# A nanobody against a Lentilactobacillus DUF2325 protein

The binder covers a helical face of the target, a DUF2325 domain-containing protein from Lentilactobacillus, and a neighbouring loop near the end of the target chain shown. It is a nanobody, numbered sequentially rather than by an antibody scheme. All structures here are computed, and every shift in binding is a prediction rather than a measurement.

Target sequence: MTESHTNHSTNGRKNDGKTKLFKPTMDYDLSGKKVLMAGYGDHKAVAEQVVDAHNVDELCLYDEKTRGKGIQTNLNKAIKHADVVLVMLNSISHNTANQAISIAREQKKLVAATNVNSPLAIEQAISRALNHQPIYVPSHHVVE

Starting nanobody: EVQLVESGGGLVQAGGSLRLSCVASGITSPIIVWAWYRQPPGNERDWVATILLQFGEYADSVKGRFTVSRDNAKNTLYLQMNSLEPEDTATYYCWDDDNGIWGQGTLVTVSS

This is the structural model for those sequences.
């Protein structure tokens, strides 16, 4: 058995009526999906809110510079385990981001990237991956 | 101050090829997201292609004909345009998505 806080931390998705911090703005479901956050910085809690609101099976973390519980240290294995790879461009080196996208495409995983760490940006990036849309949408975009 | 300067535009016959360049100056690190847009005469500016790091993505109208690439040692973004059609006639603009900066544009005219 892990430490006693682990049931709440491990099951930090318990609905005690007061922990619903993010309201989905999009109607997709991550049941049966594992999401990898490649590069996490201090954005883990934000990503958890978004993917938990969409019923994810597991949120995995990869970071090249930080060690800790739940942080994968082998990028290839981390991507192999995941269904969706979310690349956090401001929290990972360019070289590692290139590797993550290359490995994800080689393994035929869904992949998206964002340089904005808001819950909405993360939700939208995952939606792009699920819908096989461009990995990144430029901020200046004229649509007809 | 970041500046983008496009070059390589010109007059080309249908079926021909051109390679556009966009040189960035005043940057302190390689641009993460660069893009090409184009503005046909009398029309709005349309997205053409984006390069995220080394990965290119394309508008449907140019897939298979255009290739975006970059050379970070030269701070340069490229657009290789093959099998050009008259509908590709436009002023082509470089967009630095990191800094929100446009280049001045380079005119491409494709004659039938």
């Amino acid at each position: 058995m892990t430490e006693s806080h682990t049931n709440h931390s491990t099951n930090g998705r318990k609905n005690d009526g007061k922990t619903k911090l993010f309201k989905p703005t999009m109607d997709y479901d991550l049941s049966g999906k594992k999401v990898l956050m490649a590069g996490y910085g201090d954005h883990k809690a934000v990503a958890e809110q978004v993917v938990d609101a969409h019923n994810v099976d597991e949120l995995c973390l990869y970071d090249e510079k930080t060690r800790g519980k739940g942080i994968q240290t082998n990028l290839n294995k981390a991507i192999k385990h995941a269904d969706v790879v979310l690349v956090m461009l401001n929290s990972i080196s360019h070289n590692t981001a290139n590797q993550a996208i290359s490995i994800a495409r080689e393994q035929k995983k869904l992949v998206a990237a964002t340089n904005v760490n808001s819950p909405l940006a993360i939700e939208q990036a995952i939606s792009r991956a699920l819908n096989h849309q461009p990995i990144y949408v430029p901020s200046h975009h004229v649509v007809e | 101050e970041v500046q983008l300067v496009e070059s390589g535009g010109g007059l080309v016959q249908a079926g021909g090829s051109l390679r556009l360049s966009c040189v960035a100056s005043g940057i302190t690190s390689p641009i993460i997201v660069w893009a090409w847009y184009r503005q046909p005469p009398g029309n709005e500016r349309d997205w053409v292609a984006t390069i995220l790091l080394q990965f290119g993505e394309y508008a449907d109208s140019v897939k298979g004909r255009f290739t975006v690439s970059r050379d970070n040692a030269k701070n340069t973004l490229y657009l290789q345009m093959n099998s050009l059609e008259p509908e590709d006639t436009a002023t082509y603009y470089c967009w630095d998505d990191d800094n929100g900066i446009w280049g001045q544009g380079t005119l491409v005219t494709v004659s039938s």

At the start, the binder's CDR2 lies against the target's helical face, from His94 to Arg105. Residues from all three CDRs meet the target loop from Pro134 to Ser139. Each trial changes the baseline, meaning the best binder so far.

## Target Pro138 and the helical face

Trial 1 changes Val33 to Ala in CDR1, and Thr50 to Val and Glu57 to Ser in CDR2. With these made, the binder is predicted to grip more tightly than the baseline. Ala33 still touches target Tyr136, and Val50 meets target Pro138 with a methyl in place of a hydroxyl, plausibly a better partner for a nonpolar ring. Binder Tyr37 and Trp47 also reach that proline, while Ser57 gives up the salt bridge to target Arg105. No single change can take the credit, and all three carry forward.

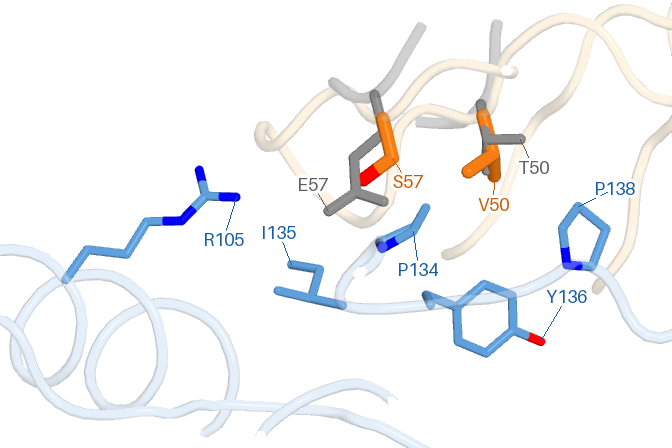
Glu57 to Ser and Thr50 to Val near target Arg105, Pro134 and Pro138, with old side chains gray, new ones orange and target residues blue. In every panel, a dashed line is a polar contact in that particular model; the discussion ignores those that don't recur across predictions.

In trial 2, Leu53 to Thr in CDR2 renders the binder less potent in the prediction. Leucine rests against target His94, Ala97 and Asn98. Threonine adds a hydrogen bond to Asn98 but no longer reaches Ala97, suggesting that the bond does not repay the lost nonpolar coverage.

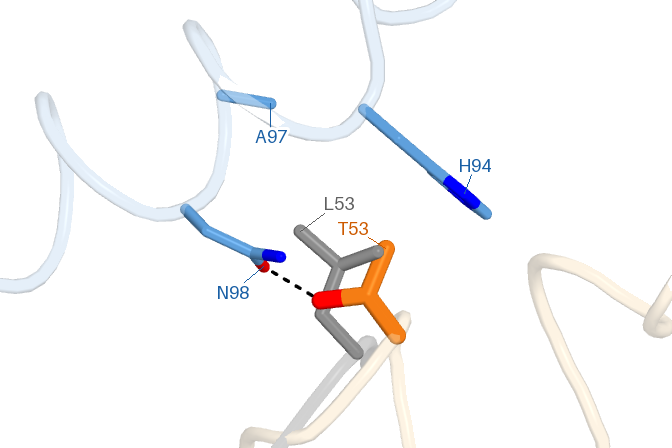
Leu53 to Thr beside target His94, Ala97 and Asn98.

Trial 3 tries Leu53 to Ala, which is predicted to underperform the baseline. Alanine touches target Asn98 and Ile101 but leaves His94 and Ala97. As with threonine, a short side chain seems to cover too little of the helix. Leu53 stays.

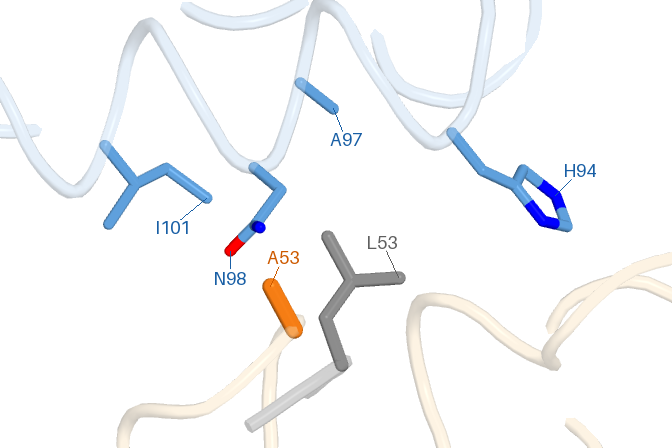
Leu53 to Ala with target His94, Ala97, Asn98 and Ile101.

## The target loop and the reach to Arg105

Trial 4 changes Asp97 to Arg in CDR3, and the modelled grip becomes far looser. Aspartate hydrogen-bonds to target Tyr136 and to both the side chain and backbone of Ser139. With arginine, no reliable complex emerges. A long, positive hydrogen-bond donor is probably a poor substitute for a compact acceptor here.

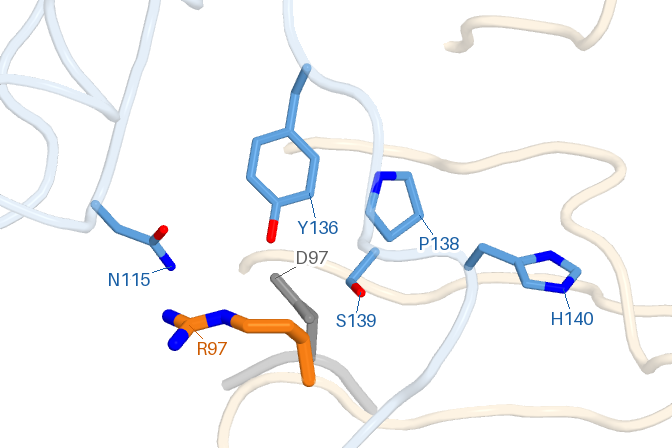
Asp97 to Arg near target Tyr136, Pro138 and Ser139.

In trial 5, Val50 to Lys, Phe55 to Trp and Tyr58 to Ala, all in CDR2, leave the binder far less potent by prediction. Its placement becomes uncertain. Lysine may bring a charge against target Pro138, and tryptophan may crowd the site Phe55 occupies by target Ile101 and Arg105. Tyr58 has no steady contact to lose. The three effects cannot be separated.

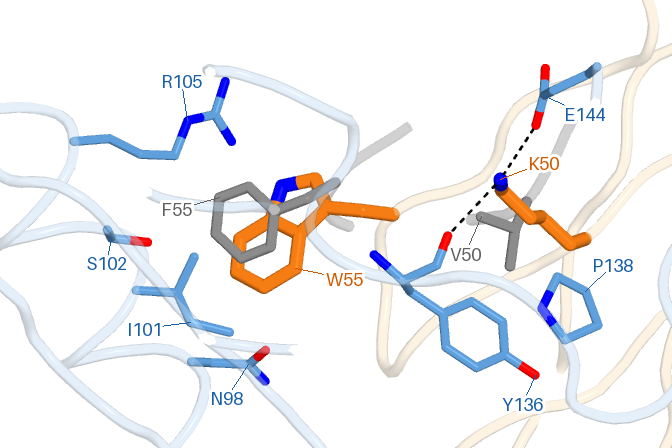
Phe55 to Trp and Val50 to Lys near target Ile101, Arg105 and Pro138.

Trial 6 returns Ser57 to Glu, which is predicted to outperform the baseline. Serine touches only target Pro134. Glutamate keeps that contact, restores the salt bridge to target Arg105 and hydrogen-bonds to the backbone of Ile135. Glu57 carries forward, and the gain in trial 1 now appears to come from Ala33, Val50 or both.

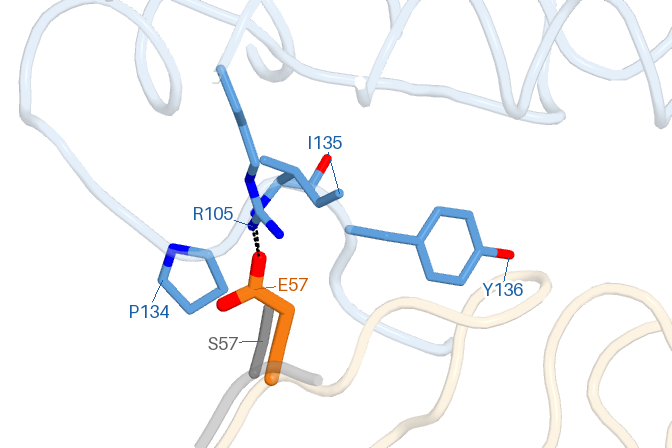
Ser57 to Glu with target Arg105, Pro134 and Ile135.

## CDR2 along the target helix

Trial 7 changes Ala33 to Val and Phe55 to His, after which the binder is expected to hold far more loosely. Val33 meets target Tyr136 as alanine does, but binder Leu52 loses that tyrosine. His55 keeps the contacts with target Asn98, Ile101 and Ser102 and adds hydrogen bonds to Asn98. A polar ring may suit Ile101 poorly, or valine may crowd the loop; this pair cannot say which.

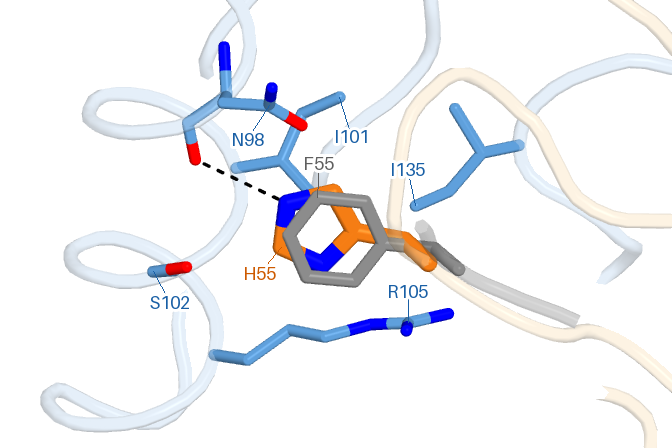
Phe55 to His beside target Asn98, Ile101 and Ser102.

In trial 8, Val50 to Glu, Leu52 to Val and Leu53 to Ile make the binder far less potent in the model. No dependable arrangement is found. Glutamate would put a charge by target Pro138, valine shortens a side chain spanning target Leu89, Ile135 and Tyr136, and isoleucine reshapes the helix contact. Any of these could contribute.

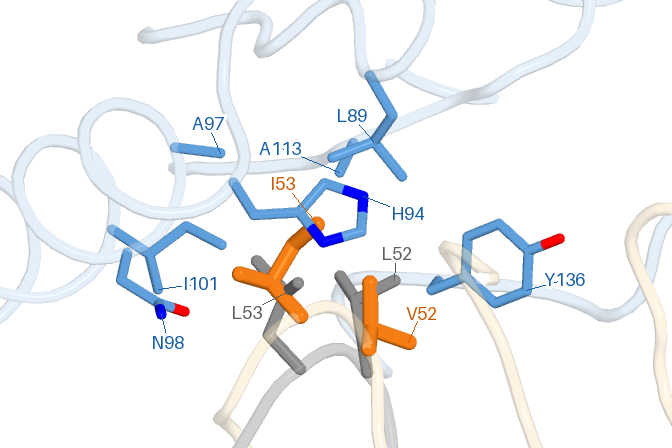
Leu53 to Ile and Leu52 to Val among target Leu89, His94, Ala97 and Tyr136.

Trial 9 pairs Pro30 to Asp in CDR1 with Leu53 to Phe, and is predicted to beat the baseline. Pro30 only grazes target His94, and aspartate makes no steady contact. Phe53 keeps target His94, Ala97 and Asn98 and extends to Leu89 and Ile101, while binder Leu52 withdraws from target Leu89 and Ile135. The broader ring is a plausible cause, though it is not tested alone. Both changes carry forward.

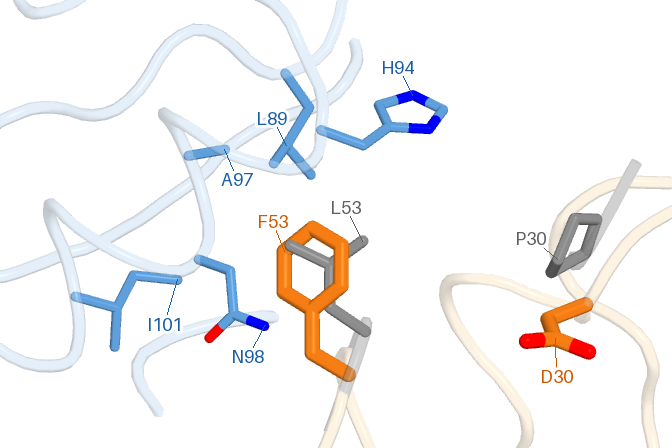
Leu53 to Phe and Pro30 to Asp, with target Leu89, His94, Ala97, Asn98 and Ile101.

## Where helix and loop meet

Trial 10 changes Glu57 to Ser, and the predicted grip is about as tight as the baseline's. The salt bridge to target Arg105 goes, but unlike the serine replaced in trial 6, this one bonds to the backbone of target Ile135. Binder Leu52 also gains target Leu89 and Ile101. These contacts may compensate, so the salt bridge's value seems to depend on its surroundings. Glu57 stays.

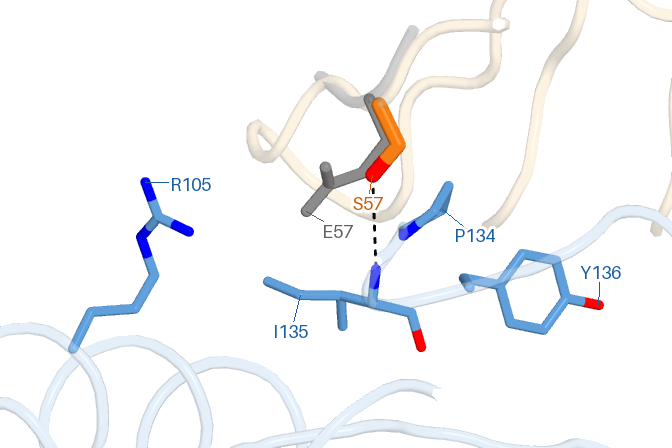
Glu57 to Ser near target Arg105, Pro134 and Ile135.

In trial 11, Ala35 to Tyr in CDR1 and Glu57 to Phe render the binder far less potent, as computed. The model cannot place it with confidence. Ala35 sits against target Pro138, where a tyrosine may not fit, and phenylalanine cannot supply glutamate's salt bridge or side-chain hydrogen bonding. Either could be responsible.

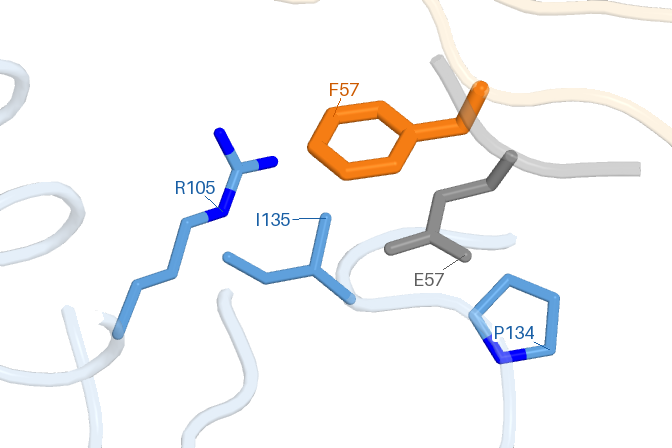
Glu57 to Phe with target Arg105, Pro134 and Ile135.

## The patch around target Leu89

Trial 12 combines Ile32 to Asn in CDR1 with Val50 to Lys and Phe53 to Tyr, and is predicted to fall far short of the baseline. No trustworthy complex results. Each change adds polarity at a nonpolar contact: Ile32 with target His94, Val50 with target Tyr136 and Pro138, and Phe53 with the helix. Their shares of the loss are unknown.

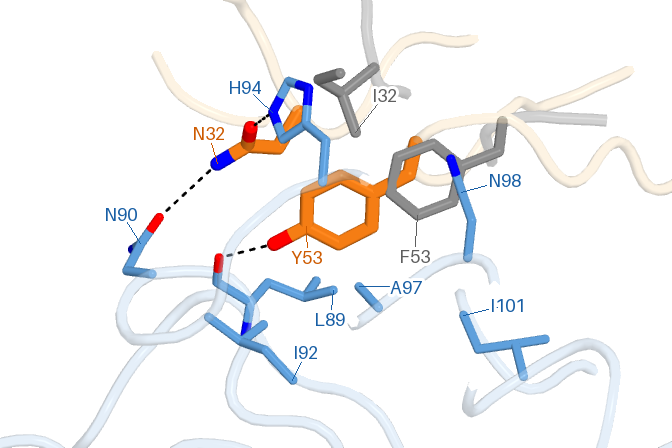
Phe53 to Tyr and Ile32 to Asn near target Leu89, His94 and Ala97.

Trial 13 changes Leu52 to Ile, and the binder is expected to grip more loosely. Isoleucine keeps target Tyr136 and gains Leu89. However, binder Phe53 loses target Asn98 and Ile101, and binder Gln54 loses its hydrogen bond to Asn98. Branching nearer the backbone may shift these neighbours off the helix.

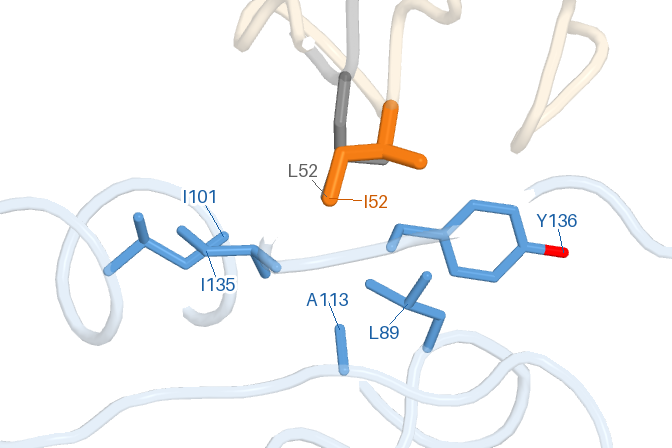
Leu52 to Ile among target Leu89, Ile101 and Tyr136.

In trial 14, Phe53 to Tyr alone makes the binder far less potent by prediction. Tyrosine touches the same target residues as phenylalanine, and binder Phe55 loses target Ile135. The contacts do not explain so large a drop. One possibility is that the added hydroxyl is buried without a partner.

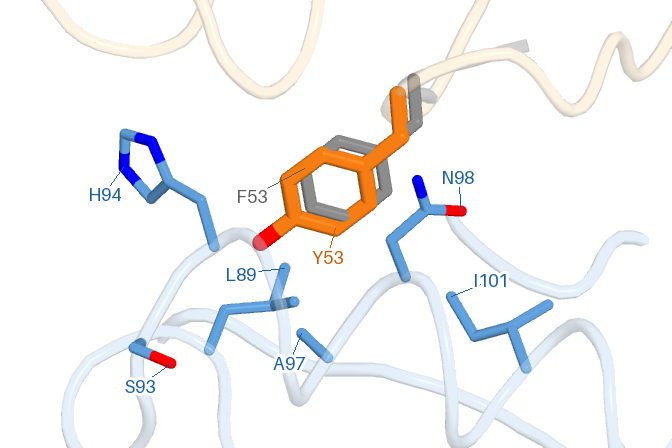
Phe53 to Tyr with target Leu89, His94, Ala97, Asn98 and Ile101.

## The far end of CDR2 and the contacts beside it

Trial 15 tries Ala59 to Ser, which is predicted to match the baseline. Neither residue makes steady contact with the target, so the hydroxyl probably has little to affect. Ala59 stays.

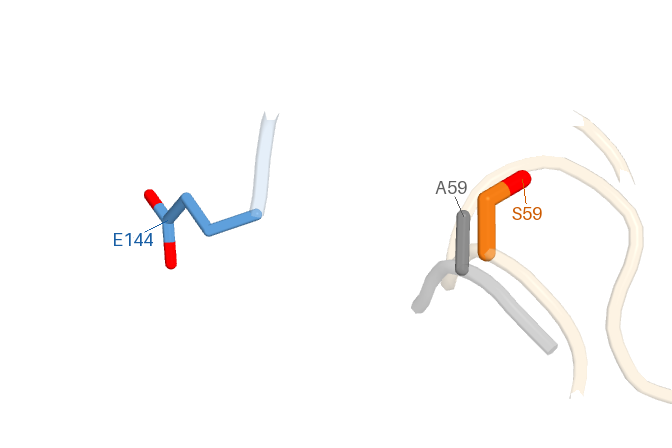
Ala59 to Ser, shown with target Glu144.

Trial 16 changes Ala35 to Trp, Val50 to Met and Glu57 to Tyr, and the computed grip becomes far looser. The binder has no well-defined position. Larger side chains at 35 and 50 may overfill the space around target Pro138, while tyrosine removes the charge facing target Arg105. None is isolated.

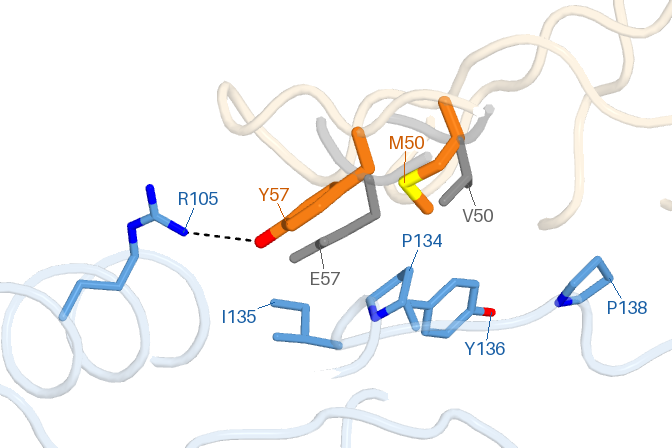
Glu57 to Tyr and Val50 to Met near target Arg105, Tyr136 and Pro138.

In trial 17, Phe53 to Leu with Tyr58 to Ile leaves predicted potency about the same. Leucine gives up target Leu89 and Ile101, but binder Leu52 picks up Leu89 and binder Trp47 reaches target Val137. Position 58 loses only a faint touch on target Pro134. Leucine thus seems workable at 53, which tempers the credit given to phenylalanine in trial 9. Neither change is kept.

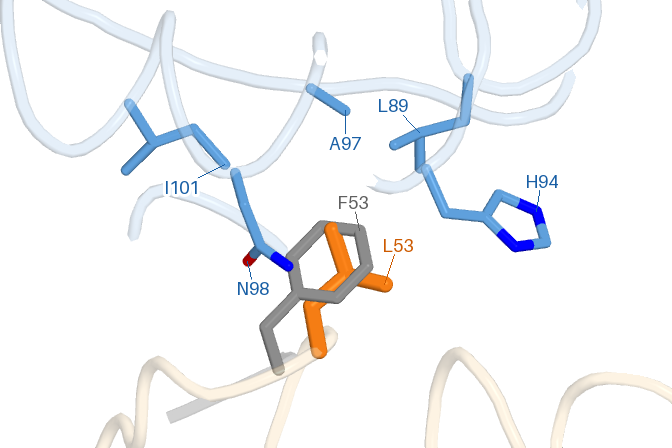
Phe53 to Leu beside target Leu89, His94, Ala97, Asn98 and Ile101.

Trial 18 combines Phe55 to Gly, Glu57 to Arg and Asp97 to Tyr, and is predicted to trail the baseline by far. No credible complex is obtained. Glycine removes the ring against target Ile101, arginine would face the like charge of target Arg105, and tyrosine replaces the carboxylate bonded to target Tyr136 and Ser139. All three could do harm.

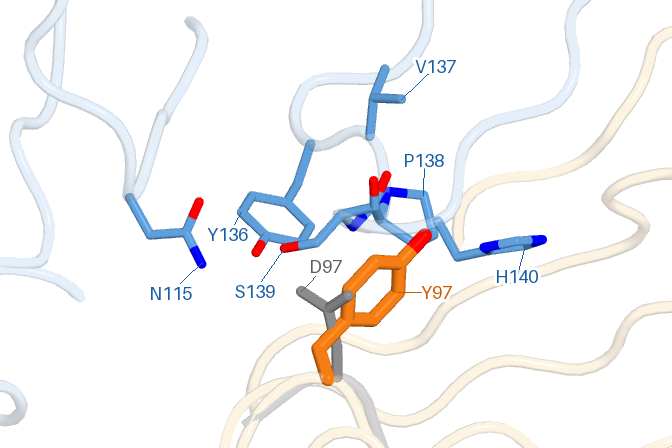
Asp97 to Tyr, with the variant laid onto the earlier design's pose, near target Tyr136, Pro138 and Ser139.

## The whole interface

The best design is the one from trial 9, carrying Pro30 to Asp, Val33 to Ala, Thr50 to Val and Leu53 to Phe. It is predicted to bind far better than the start, with moderate confidence in the modelled interface.

Final nanobody: EVQLVESGGGLVQAGGSLRLSCVASGITSDIIAWAWYRQPPGNERDWVAVILFQFGEYADSVKGRFTVSRDNAKNTLYLQMNSLEPEDTATYYCWDDDNGIWGQGTLVTVSS

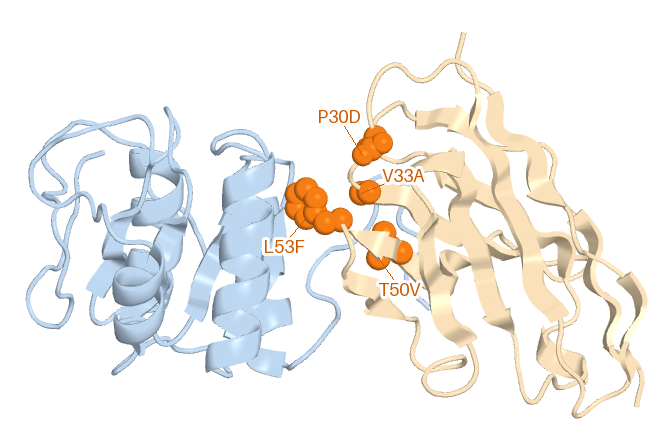
The whole final complex, with the target pale blue, the binder pale orange and side chains that differ from the start as orange spheres.

On the target helix, the predictions favor nonpolar coverage: Phe or Leu at binder position 53, with Leu52 and Phe55 alongside. They disfavor Ala, Thr and Tyr at 53 and Ile at 52, and extra hydrogen bonds to target Asn98 do not rescue the variants that make them.

Around target Tyr136 and Pro138, they favor small nonpolar residues at binder positions 33, 35 and 50, flanked by framework Tyr37 and Trp47. Bulk or charge at 35 and 50 looks best avoided, although that evidence comes only from combined changes.

Among polar contacts, the predictions favor binder Asp97 for its hydrogen bonds to target Tyr136 and Ser139, and strongly disfavor arginine there. At binder position 57 they favor Glu facing target Arg105, with Ser a comparable option when it keeps the bond to the target's Ile135 backbone.